The binder covers a long stripe on a helical stretch of an SPFH domain/Band 7 protein from Leptospira. Small alanines recur along this stripe among leucine, valine and isoleucine side chains, with charged residues alongside. The binder is a helical minibinder of 71 residues.

Target sequence: MKLSKFYILVDEVPMKDFEFSKTFSESIELKQKAEQDALRAKNELERVKIEAEQQIVNARAEAKTLRLKSQQITPMMVEMER

Starting binder sequence: SNEKLIRMLRRLIEEQPELRESAERVLAVMDRMDEEGPSIESQLELIRALRKAIRDLKRVVAEKAREVAAA

The predicted pose of the binder on its target:
Amino acid sequence: MKLSKFYILVDEVPMKDFEFSKTFSESIELKQKAEQDALRAKNELERVKIEAEQQIVNARAEAKTLRLKSQQITPMMVEMER
Amino acid sequence: SNEKLIRMLRRLIEEQPELRESAERVLAVMDRMDEEGPSIESQLELIRALRKAIRDLKRVVAEKAREVAAA
Repeated sequence: MKLSKFYILVDEVPMKDFEFSKTFSESIELKQKAEQDALRAKNELERVKIEAEQQIVNARAEAKTLRLKSQQITPMMVEMER
Repeated sequence: SNEKLIRMLRRLIEEQPELRESAERVLAVMDRMDEEGPSIESQLELIRALRKAIRDLKRVVAEKAREVAAA
């Protein structure tokens, strides 16, 4: 009596709970992946901002170097002959 | 982390008109997520907004670097 009743309940309930649990687990995994991807994108934006600042610094240094080379060619040649 | 990003985005809005729309979009999504809680949909929207902001930042920086080099 008790075993027959217990067996019937276990068979019907576990199949429904299994399908619900699988769908819930997939939703959790998708949410976790989205959270990781969002964190990666946040970190990338911060990194790109730092790289952007470096690119501007490099552009300024390059422009200054070209200006100084132009000035150095003319006045340096005069000083070296002295 | 989010505090540092928010400060950076607010500076971009104030200092770089070409980046204002992209930065405001990111802040708007983050504000909505704080108010309503994160969801898969809102996190995907945040990722898209962040990626657009990154593309726009790279484009604007390249233009500014050329202008500085030409000066």

All structures and binding outcomes here are computed predictions, with no measured affinities behind them.

In the starting design, the binder's third helix runs along the target from Leu30 to Arg60, while its first helix meets the middle of that stretch, between target Lys42 and Lys49. Each variant is made from the best design so far and compared with it.

After L5V/I40R/K58N, the binder is predicted to lose affinity relative to the starting design. Originally, binder Leu5 rests on target Lys42 and Leu45, Ile40 on target Leu30 and Lys31, and Lys58 on target Val48. The variant cannot be placed reliably on the target, so the loss cannot be traced to any one replacement. None is kept.

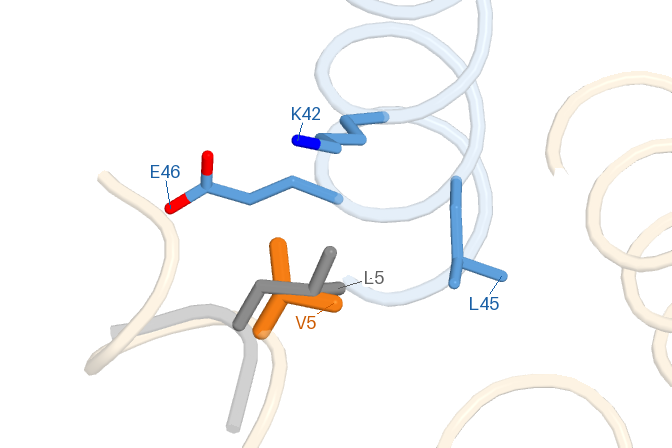
L5V is shown near target Lys42, Leu45 and Glu46, with the old side chain gray, the new one orange and the target's residues blue. Throughout, dashed lines are the polar contacts of just the one model drawn; a bond that most other predictions lack is treated as absent in the text.

With L12Y present, the binder's hold on the target is expected to stay about the same. Binder Leu12 lies against target Lys49, whereas tyrosine only grazes it, and binder Met8 loses contact with target Glu46. These contacts appear to matter little, and leucine stays.

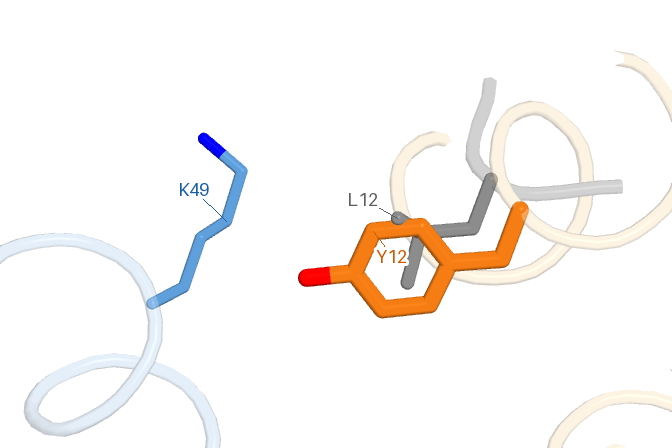
L12Y is shown beside target Lys49.

For V68I, the prediction is improved binding. Binder Val68 sits against target Ala59 and Arg60, and isoleucine keeps both contacts while also reaching target Ile56. Its one extra carbon probably buries more nonpolar surface. V68I is carried forward.

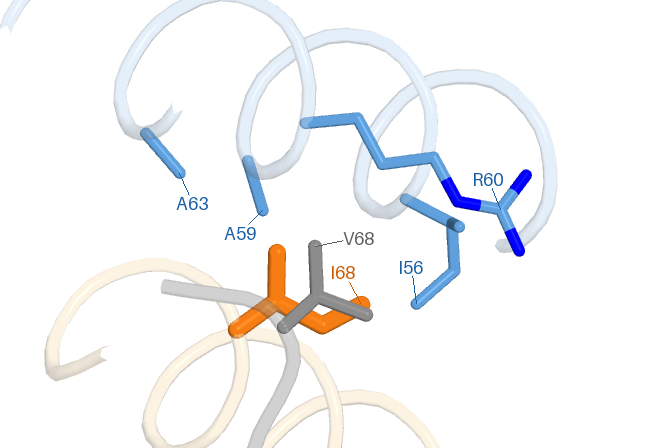
V68I is shown with target Ile56, Ala59, Arg60 and Ala63.

The I40L variant's engagement with the target is predicted to intensify greatly. Binder Ile40 presses on target Leu30 and Lys31, while leucine only brushes these and Ala34. Nearby, binder Ile47 gains contact with target Ala34. Leucine suits a helix better than isoleucine, which branches next to the backbone, and may help this end settle, but the contacts alone do not explain so large a gain. I40L is kept.

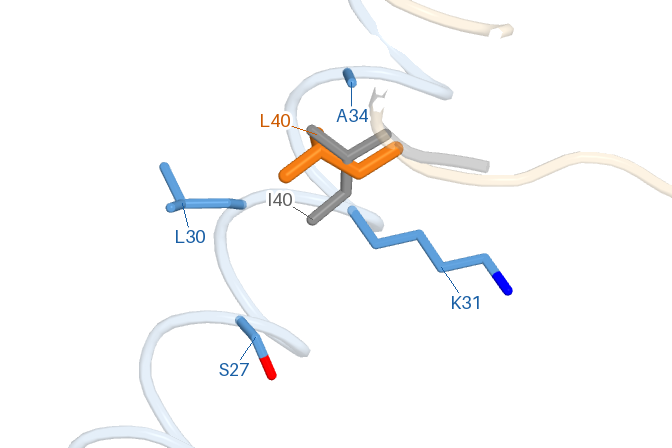
I40L is shown with target Ser27, Leu30, Lys31 and Ala34.

With L50F, computed binding stays put. Binder Leu50 covers target Ala41 and Lys42, and phenylalanine extends to Leu45 as well. Binder Ala53 also picks up target Leu45, and binder Leu57 picks up target Ala52. The site seems to have room for a ring, but the added contacts bring no clear benefit, so leucine remains.

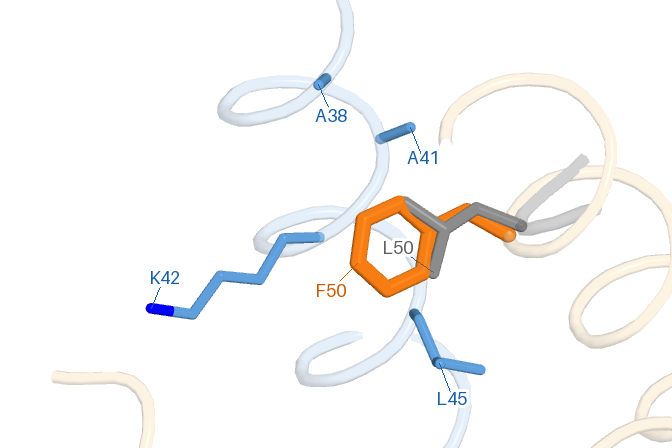
L50F is shown with target Ala38, Ala41, Lys42 and Leu45.

Three replacements are made together, L57M/K64R/A69R, and the predicted outcome is an improvement in binding. Binder Leu57 contacts target Val48 and Lys49, and the flexible methionine adds Leu45 and Ala52. Binder Arg64 settles against target Ile56, which lysine only skimmed. Binder Arg69 turns alanine's glancing contacts into packing against target Ala59 and a salt bridge with target Glu62. Binder Ala53 also gains target Leu45. Better packing and charge pairing may both contribute, though their shares cannot be separated. All three are carried forward.

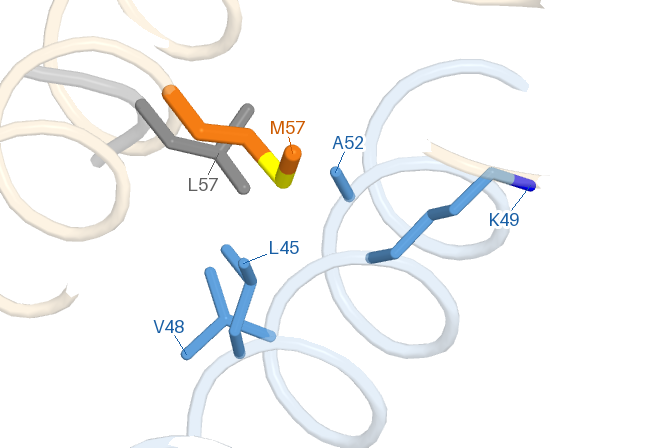
L57M is shown with target Leu45, Val48, Lys49 and Ala52.

After N2E, modelled affinity is on a par with the best design so far. Binder Asn2 forms a hydrogen bond to target Lys42, but glutamate makes only faint contact there despite its complementary charge. Binder Arg64 also loses its packing on target Ile56. Opposite charges placed near each other need not form a salt bridge, and Asn2 is retained.

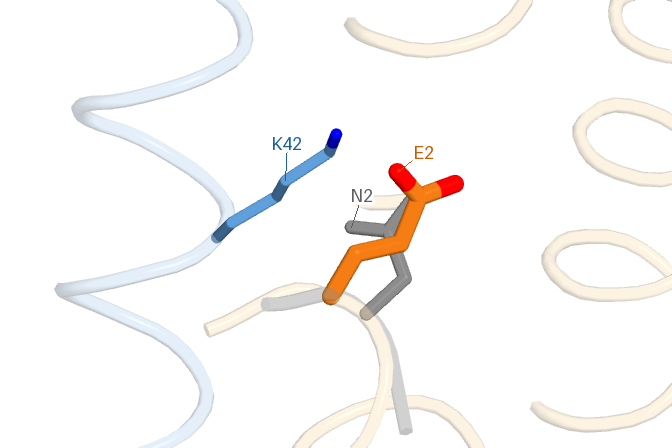
N2E is shown beside target Lys42.

With I68Y present, the binder's hold is expected to loosen sharply. Tyrosine meets the same target residues as isoleucine: Ile56, Ala59 and Arg60. Elsewhere, however, binder Met57 loses target Leu45 and binder Arg64 loses target Ile56. The bulky ring may fit poorly where a compact aliphatic group fits well, although these modest contact changes do not account for the size of the loss. Ile68 stays.

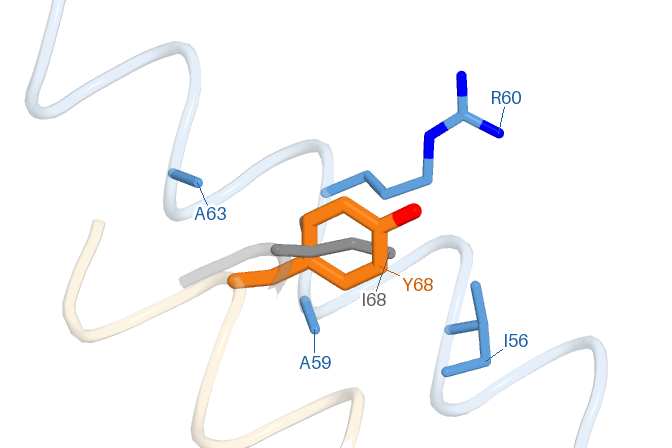
I68Y is shown with target Ile56, Ala59, Arg60 and Ala63.

For L5V alone, the prediction is essentially unchanged binding. Valine keeps the contact of binder Leu5 with target Lys42 and adds Glu46, while binder Ala53 and Met57 both part from target Leu45. This tolerance suggests that the loss with L5V/I40R/K58N owes more to the other two replacements, though the surrounding design differs. L5V is not adopted.

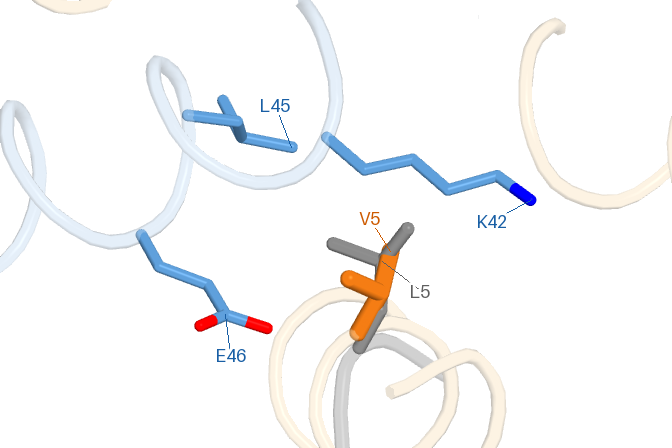
L5V is shown with target Lys42, Leu45 and Glu46.

The N2W variant's engagement with the target is predicted to fade. The hydrogen bond from binder Asn2 to target Lys42 disappears, and tryptophan lies on target Leu45 and Lys49, with the binder docked differently. The large ring may favor a nonpolar patch at the expense of the original arrangement. The variant is set aside.

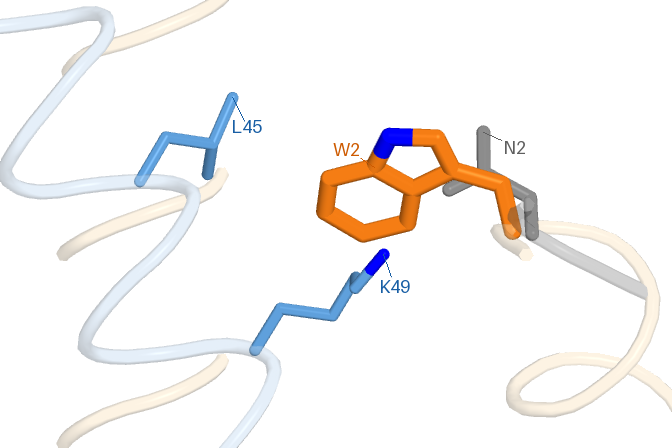
N2W is shown with target Leu45 and Lys49, with the old binder laid onto the new pose.

With L9M/L46I/L50I, computed binding goes down steeply. The binder shifts position, and its residue 9 trades a light touch on target Leu45 for one on Ile56. Binder residue 46 moves from the fringes of target Ala38 and Lys42 onto Leu45, and residue 50 leaves target Ala41 and Lys42 for Val48. Two new side chains branching near the backbone may disturb the fit of the third helix, but no single replacement can be blamed. All three leucines stay.

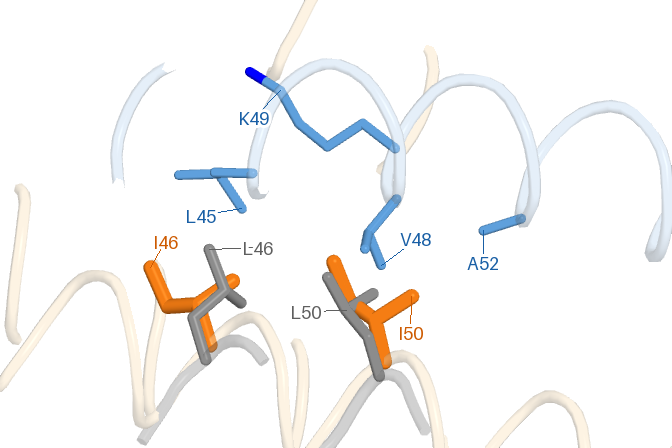
L50I and L46I are shown with target Leu45, Val48, Lys49 and Ala52, with the old binder laid onto the new pose.

The replacement I47V is made, and the predicted outcome is no real change in binding. Binder Ile47 spans target Ala34, Asp37 and Ala38, and the shorter valine gives up Ala34. Binder Leu44 takes over that contact, and binder Lys58 gains a salt bridge with target Glu44, while binder Arg64 slips off target Ile56. The gains and losses plausibly cancel, and Ile47 is retained.

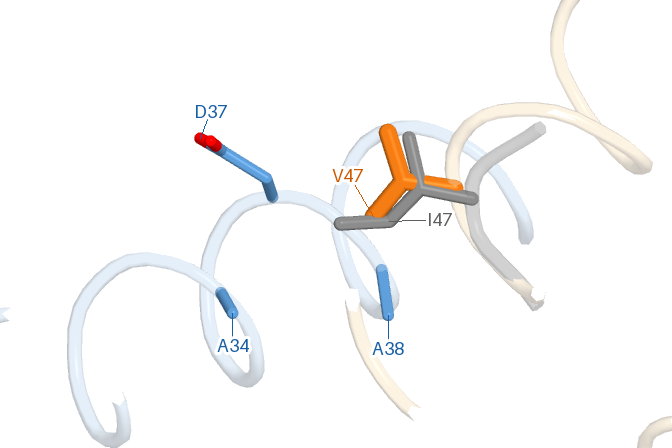
I47V is shown with target Ala34, Asp37 and Ala38.

After L5N/K58N/R69K, the binder shows a large predicted loss in affinity. It docks in another arrangement, with its residue 5 moving from target Lys42 to Gln55. Binder residue 58 exchanges packing on target Val48 for a hydrogen bond to Lys49. Binder Lys69 makes no lasting contact, so the salt bridge to target Glu62 is gone even though the positive charge remains. These changes may reflect the overall shift as much as local chemistry. The variant is dropped.

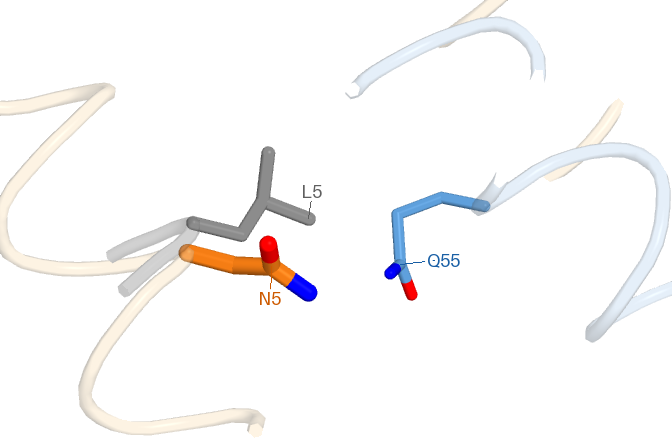
L5N is shown beside target Gln55, with the old binder laid onto the new pose.

With Q16M/Q43R/R69A present, the binder's hold is expected to loosen greatly. Binder residue 16, in a loop, has no stable target contact before or after. Binder Arg43 keeps glutamine's contacts with target Ala34 and Glu35 and adds a salt bridge to the latter. Binder Ala69 loses the bridge to target Glu62 and only skims that region, and binder Met57 loses target Leu45. Removal of Arg69 is a plausible cause, but it is not tested alone. None of the three is kept.

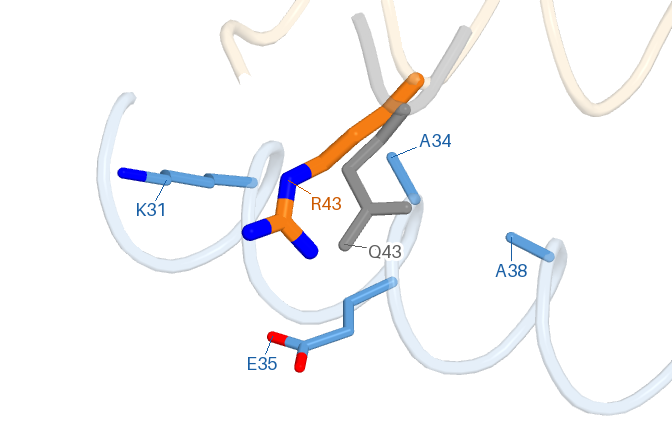
Q43R is shown with target Lys31, Ala34, Glu35 and Ala38.

For L50Q, the prediction is much weaker binding. Binder Leu50 lies over target Ala41 and Lys42, whereas the glutamine variant yields no dependable bound structure. Since phenylalanine is tolerated here, the likely problem is polarity: a buried amide gives up water and needs hydrogen bond partners that an alanine side chain cannot supply. Leu50 stays.

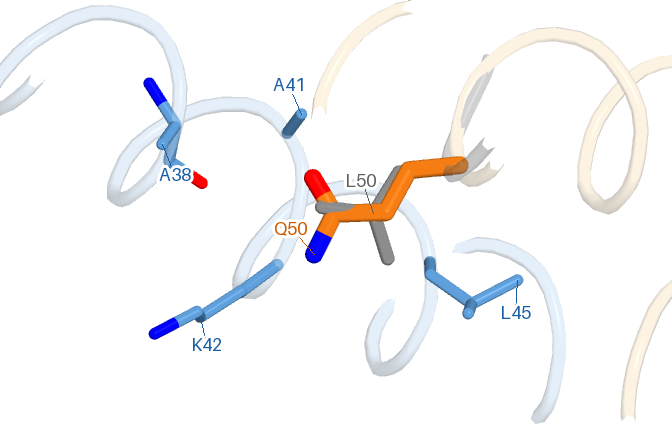
L50Q is shown with target Ala38, Ala41, Lys42 and Leu45, with the variant laid onto the earlier design's pose.

The N2S/I47K/L50V variant's engagement with the target is predicted to weaken. Binder Ser2 lacks asparagine's hydrogen bond to target Lys42. Binder Lys47 forms a salt bridge with target Asp37 but abandons Ala34 and Ala38. Binder Val50 keeps target Ala41 and Lys42 and adds Leu45, which binder Ala53 and Met57 both lose, while binder Ile54 gains target Val48. The new charge pair apparently fails to offset the other changes, and the variant is not adopted.

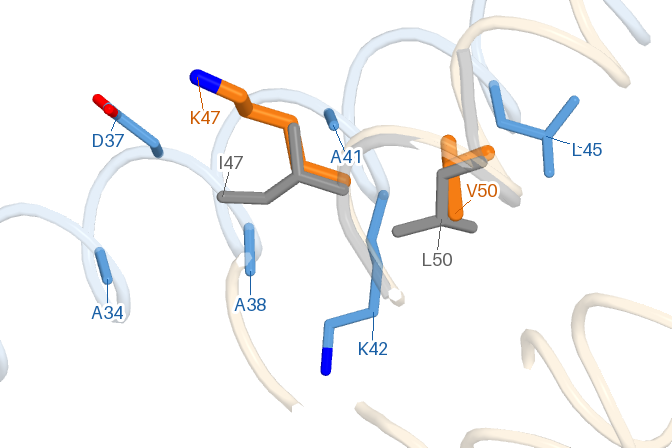
L50V and I47K are shown with target Ala34, Asp37, Ala38, Ala41, Lys42 and Leu45.

The best design overall carries I40L/L57M/K64R/V68I/A69R. It is predicted to bind far better than the starting design, and its interface is modelled with confidence.

Final binder sequence: SNEKLIRMLRRLIEEQPELRESAERVLAVMDRMDEEGPSLESQLELIRALRKAIRDMKRVVAERAREIRAA

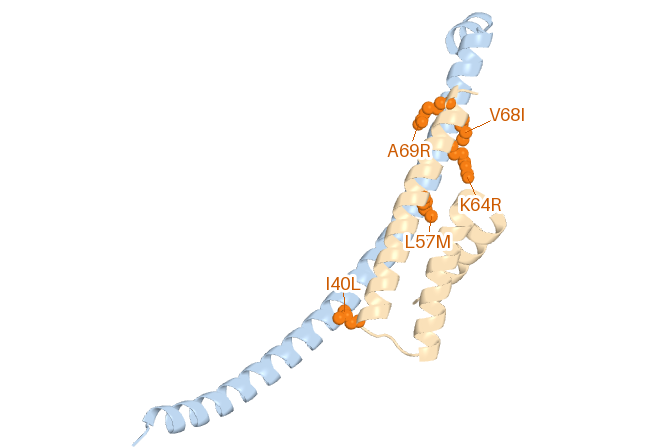
The whole final complex is shown with the target pale blue, the binder pale orange and the side chains that differ from the start as orange spheres.

Against this target, the predictions favor a long helix that lays nonpolar side chains along the alanine-rich stripe, chiefly from binder positions 47, 50, 54, 57, 61 and 68. Position 47 accepts isoleucine or valine, and position 50 accepts leucine or phenylalanine over target Ala41. The clearest individual preferences are for leucine at binder position 40 and for isoleucine at 68, facing target Ile56, Ala59 and Arg60. Binder Met57, Arg64 and Arg69 are favored as a group, widening the packing and pairing with target Glu62. The first helix tolerates Glu2, Val5 or Tyr12 without benefit.

The predictions disfavor polar glutamine at binder position 50, bulky tyrosine at 68 and tryptophan at 2. Less certainly, because the evidence comes from combined replacements, they argue against removing Arg69, shortening Lys58 to asparagine, placing isoleucine or valine at 50, or putting a positive charge at 40 or 47.